# Changing a minibinder against a DUF503 protein

The target is a DUF503 domain-containing protein from Chloroflexota.

Target sequence: MVLGLLRIRLRFVAHSRKEKRALVKSVVERLRHRYNAAVSEAGDLDALDLTTIAIACLSSESAHADAQLQEIAGAVEGWRLDAEVIDIETELISV

Starting binder: MSSKFEFLINLAKGILEGFEESSDKDFAREILDELAKAADKESDDEEEKEKAAALKKAIEKFKKQ

Folding the sequences together gives this model.
Amino acid sequence: MVLGLLRIRLRFVAHSRKEKRALVKSVVERLRHRYNAAVSEAGDLDALDLTTIAIACLSSESAHADAQLQEIAGAVEGWRLDAEVIDIETELISV
Amino acid sequence: MSSKFEFLINLAKGILEGFEESSDKDFAREILDELAKAADKESDDEEEKEKAAALKKAIEKFKKQ
């Protein structure tokens, strides 16, 4: 069993906490809807213009977990968000 | 080091906070278990070890629901 972790850091313009919360919610919910993965904001919680989204998946094979993480990362990069992807990191953990 | 621990803890907390809204609670429980183990492995000092233990207890409480 392999735990796949994907971390995506986004930079954007928000004029209020409400505006940031709406952007983060839309990204998190779209990911949860499209993929069999657990998704949450996991960093930059106090920043107005940054967020770090964490994605976790489980697979019996490391190649499948990695392919799923790469597919998710590529999808987020291709989305027309009002945000810039400034960092993407993946990690596979044997469990 | 410390940032990887915080990343794992924050992700697990986020999943716990959204647990009732999860469409697949069994999957969420599996992810939480593995995140708790990974956070425990990443803990370096007593404060981080206490946080990892508290996370495990919170996860066990939710498993009984």

None of these binders has been made or tested, and all structures and binding effects are predictions.

1. The starting binder is the template, the best design so far, against which each change is judged. L8F replaces its Leu8, a first-helix residue that only grazes the target's Leu5. Per the model, the change probably leaves affinity about where it was. Phe8 rests against the target's Leu5 and Ile93, and the binder's Leu11 now reaches the target's Ser40, yet the added contact brings no clear benefit. The template stays.

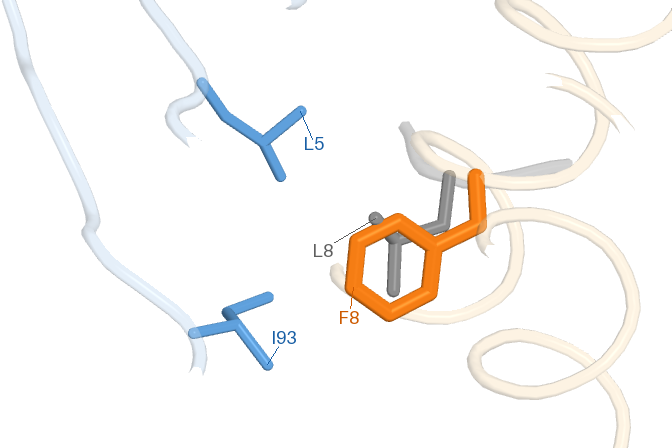
L8F beside the target's Leu5 and Ile93, with the old side chain gray, the new one orange and target residues blue. The close-ups each come from a single predicted structure, whose polar contacts are dashed; some don't hold up in repeat predictions, and the text doesn't count them.

2. E30K reverses the charge of the binder's Glu30, which sits in the second helix and brushes the target's Leu58. Versus the template, this design is predicted to bind better. Lys30 touches Leu58 just as lightly, so contacts do not explain the gain, though a better balance of charge might. E30K joins the template.

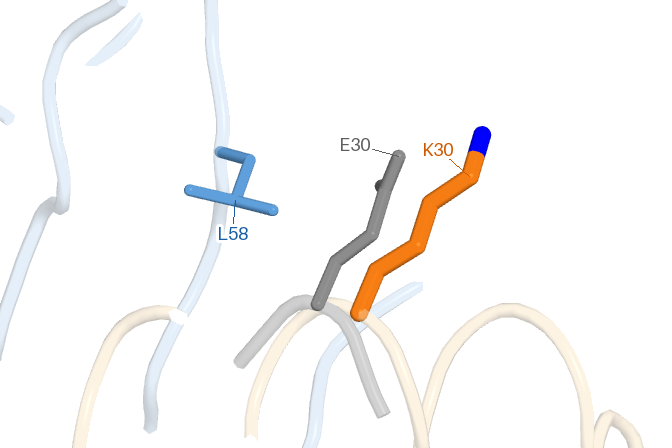
E30K next to the target's Leu58.

3. L11A+D24S shortens two binder residues: Leu11 of the first helix, which lies against Ala54 on a target strand, and Asp24 in the loop, which skims the target's Asn36. The predicted outcome is a looser binder, with no reliable placement on the target. Alanine may leave a gap where leucine supplied hydrophobic contact, but the two effects cannot be separated. Neither change is kept.

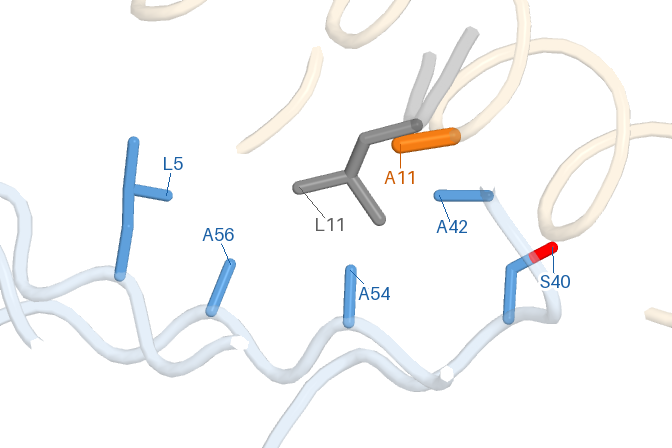
L11A, laid onto the earlier design's pose, with the target's Leu5, Ser40, Ala42, Ala54 and Ala56.

4. K4L+K30I exchanges two binder lysines for hydrophobic residues. Lys4, early in the first helix, lies along the target's Glu91 and Ile93 and forms a salt bridge with Glu91, while Lys30 has only its slight contact with the target's Leu58. The pair weakens predicted binding, and the arrangement of the complex becomes uncertain. Leucine cannot form the salt bridge, a plausible cost, although Ile30 may share responsibility. Both lysines remain.

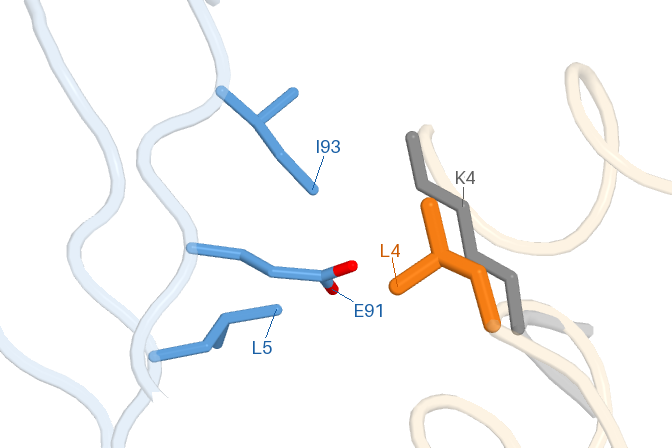
K4L with the target's Leu5, Glu91 and Ile93.

5. D24T+I31P changes the binder's Asp24, at the fringe of the target's Asn36, and Ile31, a second-helix residue seated on the target's Ala38, Ala56, Cys57 and Leu58. The binder carrying both is expected to underperform the template by a wide margin, and no dependable pose emerges. Proline is the likelier cause, since it lacks the backbone hydrogen that a helix needs and replaces a well-placed hydrophobic group. Thr24 is not tested alone, however, and both are set aside.

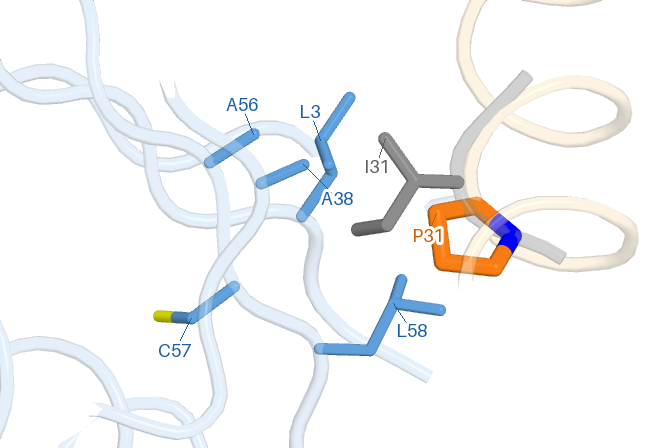
I31P, overlaid on the earlier design's pose, with the target's Leu3, Ala38, Ala56, Cys57 and Leu58.

6. K30Y puts an aromatic ring in place of the binder's Lys30, at the edge of the target's Leu58. According to the model, this probably lowers affinity sharply, leaving the binder without a well-defined position. The old contact is too slight to account for so large a loss. The site may suit a flexible, positive side chain better than a bulky ring, and Lys30 stays.

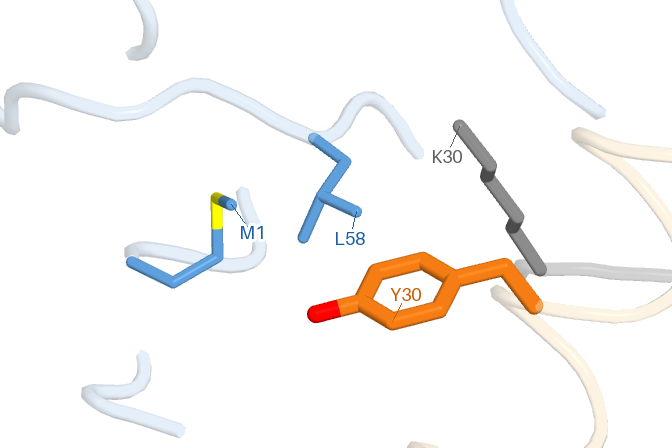
K30Y near the target's Met1 and Leu58.

7. N10Q+G14A+K30R makes three conservative changes to the binder. In the first helix, Asn10 rests on the target's Ala42 and Gly14 just meets its Ser40; in the second, Lys30 brushes its Leu58. Compared with the template, the design is predicted to bind worse, and its pose is unresolved. Each replacement is larger than the original, so crowding is possible, but no single change can be blamed. The template is unchanged.

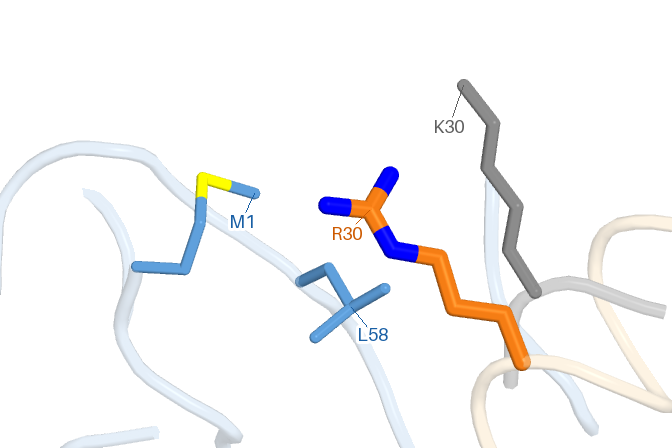
K30R near the target's Met1 and Leu58.

8. F27H+L35W alters both ends of the binder's second helix. Phe27 covers the target's Asn36, Ala37 and Ala38, whereas Leu35 makes only glancing contact with its Leu3 and Leu5. The calculation points to a much looser binder, with no trustworthy fit to the target. Histidine offers less hydrophobic surface than phenylalanine, and tryptophan may be too bulky for the space. Either could contribute, and neither is carried forward.

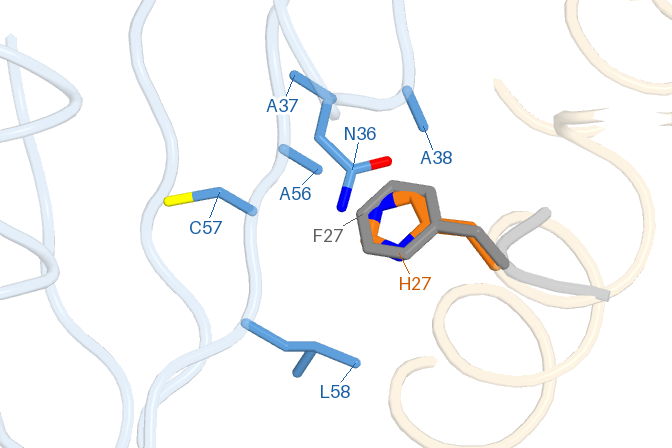
F27H, placed on the earlier design's pose, with the target's Asn36, Ala37, Ala38, Ala56, Cys57 and Leu58.

9. L11V shortens the binder's Leu11, which contacts the target's Ala54, while keeping it hydrophobic. The change weakens modelled binding, and the binder cannot be placed with confidence. Valine has less reach than leucine and is less comfortable in a helix. Together with design 3, this suggests that position 11 needs enough length to meet the target's sheet, so leucine is retained.

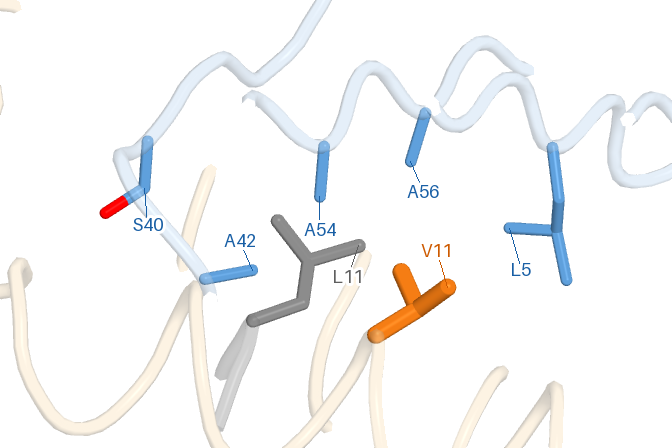
L11V facing the target's Leu5, Ser40, Ala42, Ala54 and Ala56.

10. F27Y adds a hydroxyl to the binder's Phe27, the ring lying over the target's Asn36, Ala37 and Ala38. This binder is predicted to outperform the template by a large margin. Tyr27 lies against the target's Asn36 and Leu58 and forms a hydrogen bond to the backbone of Leu58. The gain probably comes from adding a polar anchor while preserving aromatic packing. F27Y enters the template.

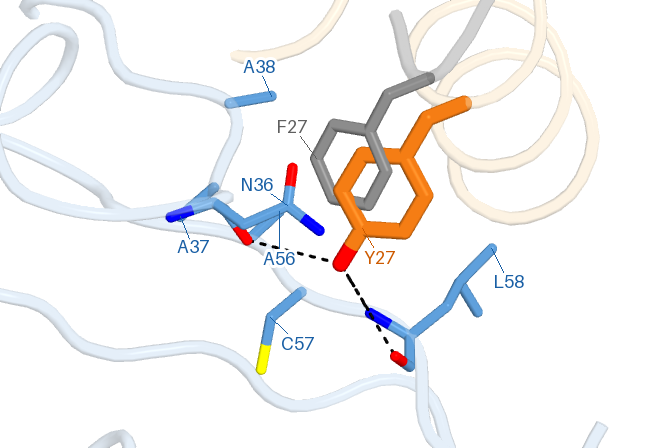
F27Y among the target's Asn36, Ala37, Ala38, Ala56, Cys57 and Leu58.

11. D24N removes the charge from the binder's loop residue Asp24, which lightly touches the target's Asn36. In the model, affinity is probably little altered. Asn24 makes the same faint contact, suggesting that the charge here matters little. The template keeps Asp24.

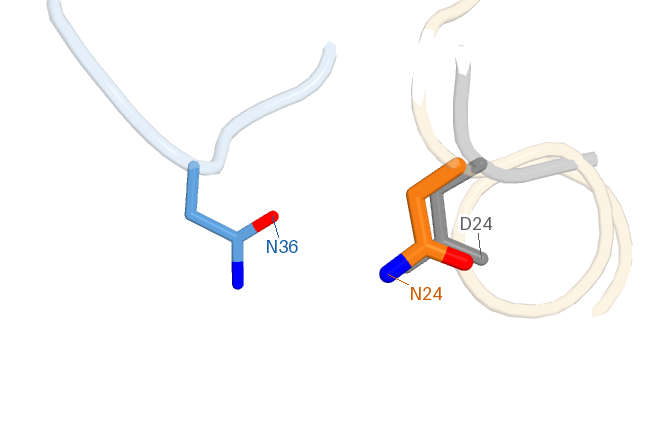
D24N beside the target's Asn36.

12. L11F enlarges the binder's Leu11, still resting on the target's Ala54. Against the template, the design is expected to bind better. Phe11 spreads across the target's Val39, Ser40, Ala42, Ala54, Ile55 and Ala56. The binder's Asn10 also gains contact with the target's Leu45, and its Tyr27 with the target's Cys57. The small alanine and serine side chains appear to leave a shallow hollow that a ring fills better than leucine, consistent with the predicted losses in the valine and alanine designs. L11F is carried forward.

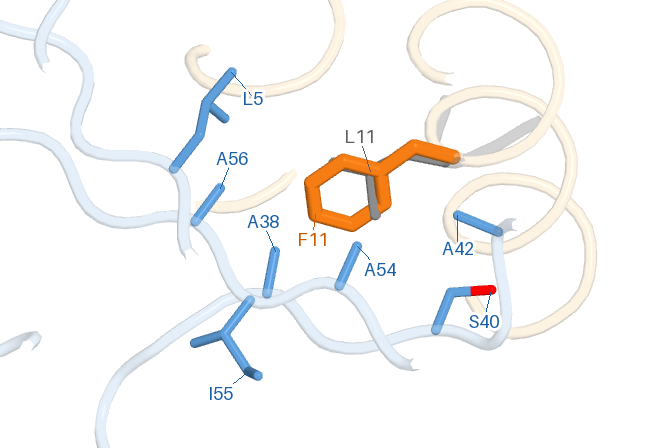
L11F with the target's Leu5, Ala38, Ser40, Ala42, Ala54, Ile55 and Ala56.

13. K4Q+N10D+E34D changes three binder contacts: the salt bridge from Lys4 to the target's Glu91, the packing of Asn10 on its Ala42 and Leu45, and that of second-helix Glu34 on its Val95. The predicted result is a far looser binder whose position is uncertain. Glutamine gives up the ion pair, Asp10 brings charge beside nonpolar residues, and Asp34 has less reach. Their shares are unknown, though design 4 also falls in the prediction when position 4 loses its charge. None is kept.

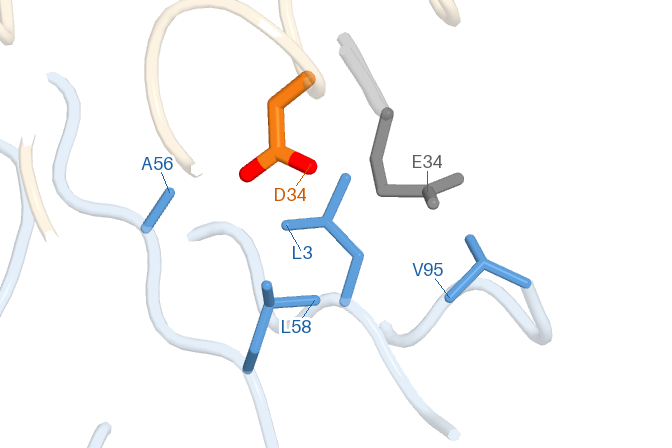
E34D, superposed on the earlier design's pose, with the target's Leu3, Ala56, Leu58 and Val95.

14. L35A trims the binder's Leu35, which only skims the target's Leu3 and Leu5. The change greatly weakens computed binding. Ala35 still grazes Leu3, but contacts shift elsewhere. The binder's Phe11 loses the target's Ala42 and Ile55, while its Ile15 gains the target's Val39 and Ser40, and its Lys30 settles on the target's Leu58. Leu35 may therefore support the helices in the arrangement that seats Phe11, a role its light direct contacts would not reveal. It stays in the template.

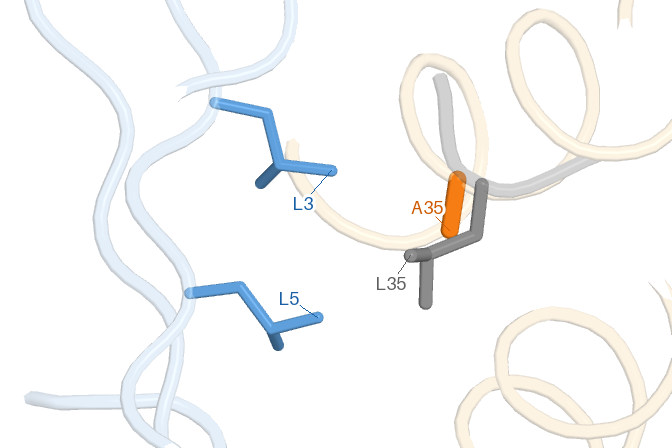
L35A opposite the target's Leu3 and Leu5.

15. G18D+Y27F changes the binder's Gly18, a first-helix residue with no lasting target contact, and returns Tyr27 to phenylalanine. That tyrosine packs against the target's Asn36, Cys57 and Leu58 and hydrogen-bonds to the Leu58 backbone. The binder with both changes is predicted to outperform the template. Asp18 lies against Arg32 on a target helix and forms a salt bridge with it. Phe27 gives up the hydrogen bond and rests on the target's Ala37, Ala38 and Leu58, which the binder's Lys30 now also contacts more fully. Since design 10 favors tyrosine, the salt bridge may outweigh a loss at position 27, but Asp18 is never tested alone. Both changes enter the template.

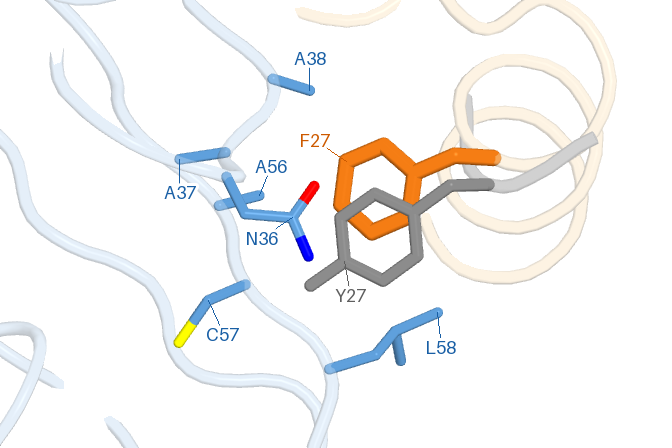
Y27F among the target's Asn36, Ala37, Ala38, Ala56, Cys57 and Leu58.

16. K4R+E21P+S23Q replaces the binder's Lys4, the salt-bridge partner of the target's Glu91, and its loop residues Glu21 and Ser23, neither of which contacts the target consistently. Per the model, the combination probably raises affinity. Arg4 keeps the salt bridge, Pro21 makes no steady contact, and Gln23 grazes the target's Arg32. The binder's Asp18 loses its packing on Arg32 but retains the ion pair, while its Glu20 comes near the like-charged Glu29 of the target. These contacts offer no clear explanation. Arginine may pair better with Glu91, or proline may stiffen the loop. All three changes are kept.

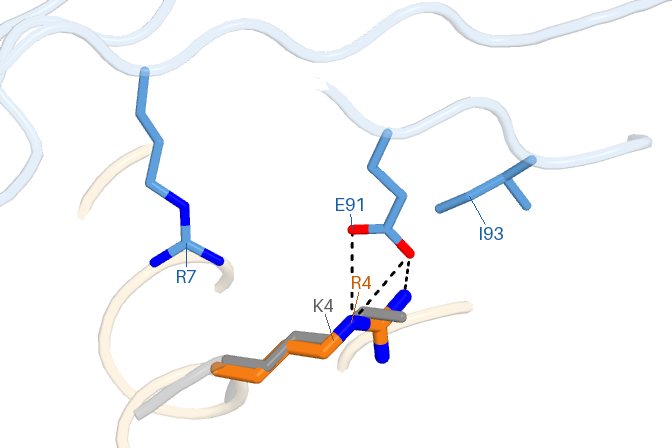
K4R with the target's Arg7, Glu91 and Ile93.

Design 16 is the best overall, with a confidently modelled interface and far better predicted binding than the starting binder. It carries K4R+L11F+G18D+E21P+S23Q+E30K.

Final binder: MSSRFEFLINFAKGILEDFEPSQDKDFARKILDELAKAADKESDDEEEKEKAAALKKAIEKFKKQ

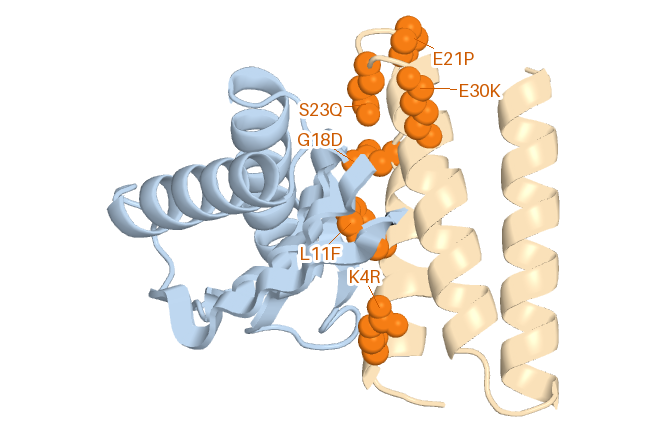
The whole final complex, with the target pale blue, the binder pale orange and the side chains that differ from the start as orange spheres.

The predictions favor a binder that covers the target's alanine-rich sheet with large hydrophobic side chains. Binder position 11 does best with phenylalanine over the target's Ser40, Ala42, Ala54 and Ala56. Position 27 suits an aromatic ring near the target's Ala38 and Leu58, with tyrosine preferred in the only direct comparison. The binder's Phe7, Ile15 and Ile31 complete this surface, Asn10 and Glu34 border it, and Leu35 seems to support it. Around the edge, the favored designs place a positive residue at position 4 for the target's Glu91, aspartate at 18 for its Arg32, and lysine at 30.

The predictions argue against shrinking binder positions 11 or 35 and against tyrosine at 30. Proline at 31, histidine at 27, tryptophan at 35 and a neutral residue at 4 also look unfavorable, although each is seen only alongside other changes. Extra bulk at position 8 and removal of the charge at 24 bring no predicted benefit.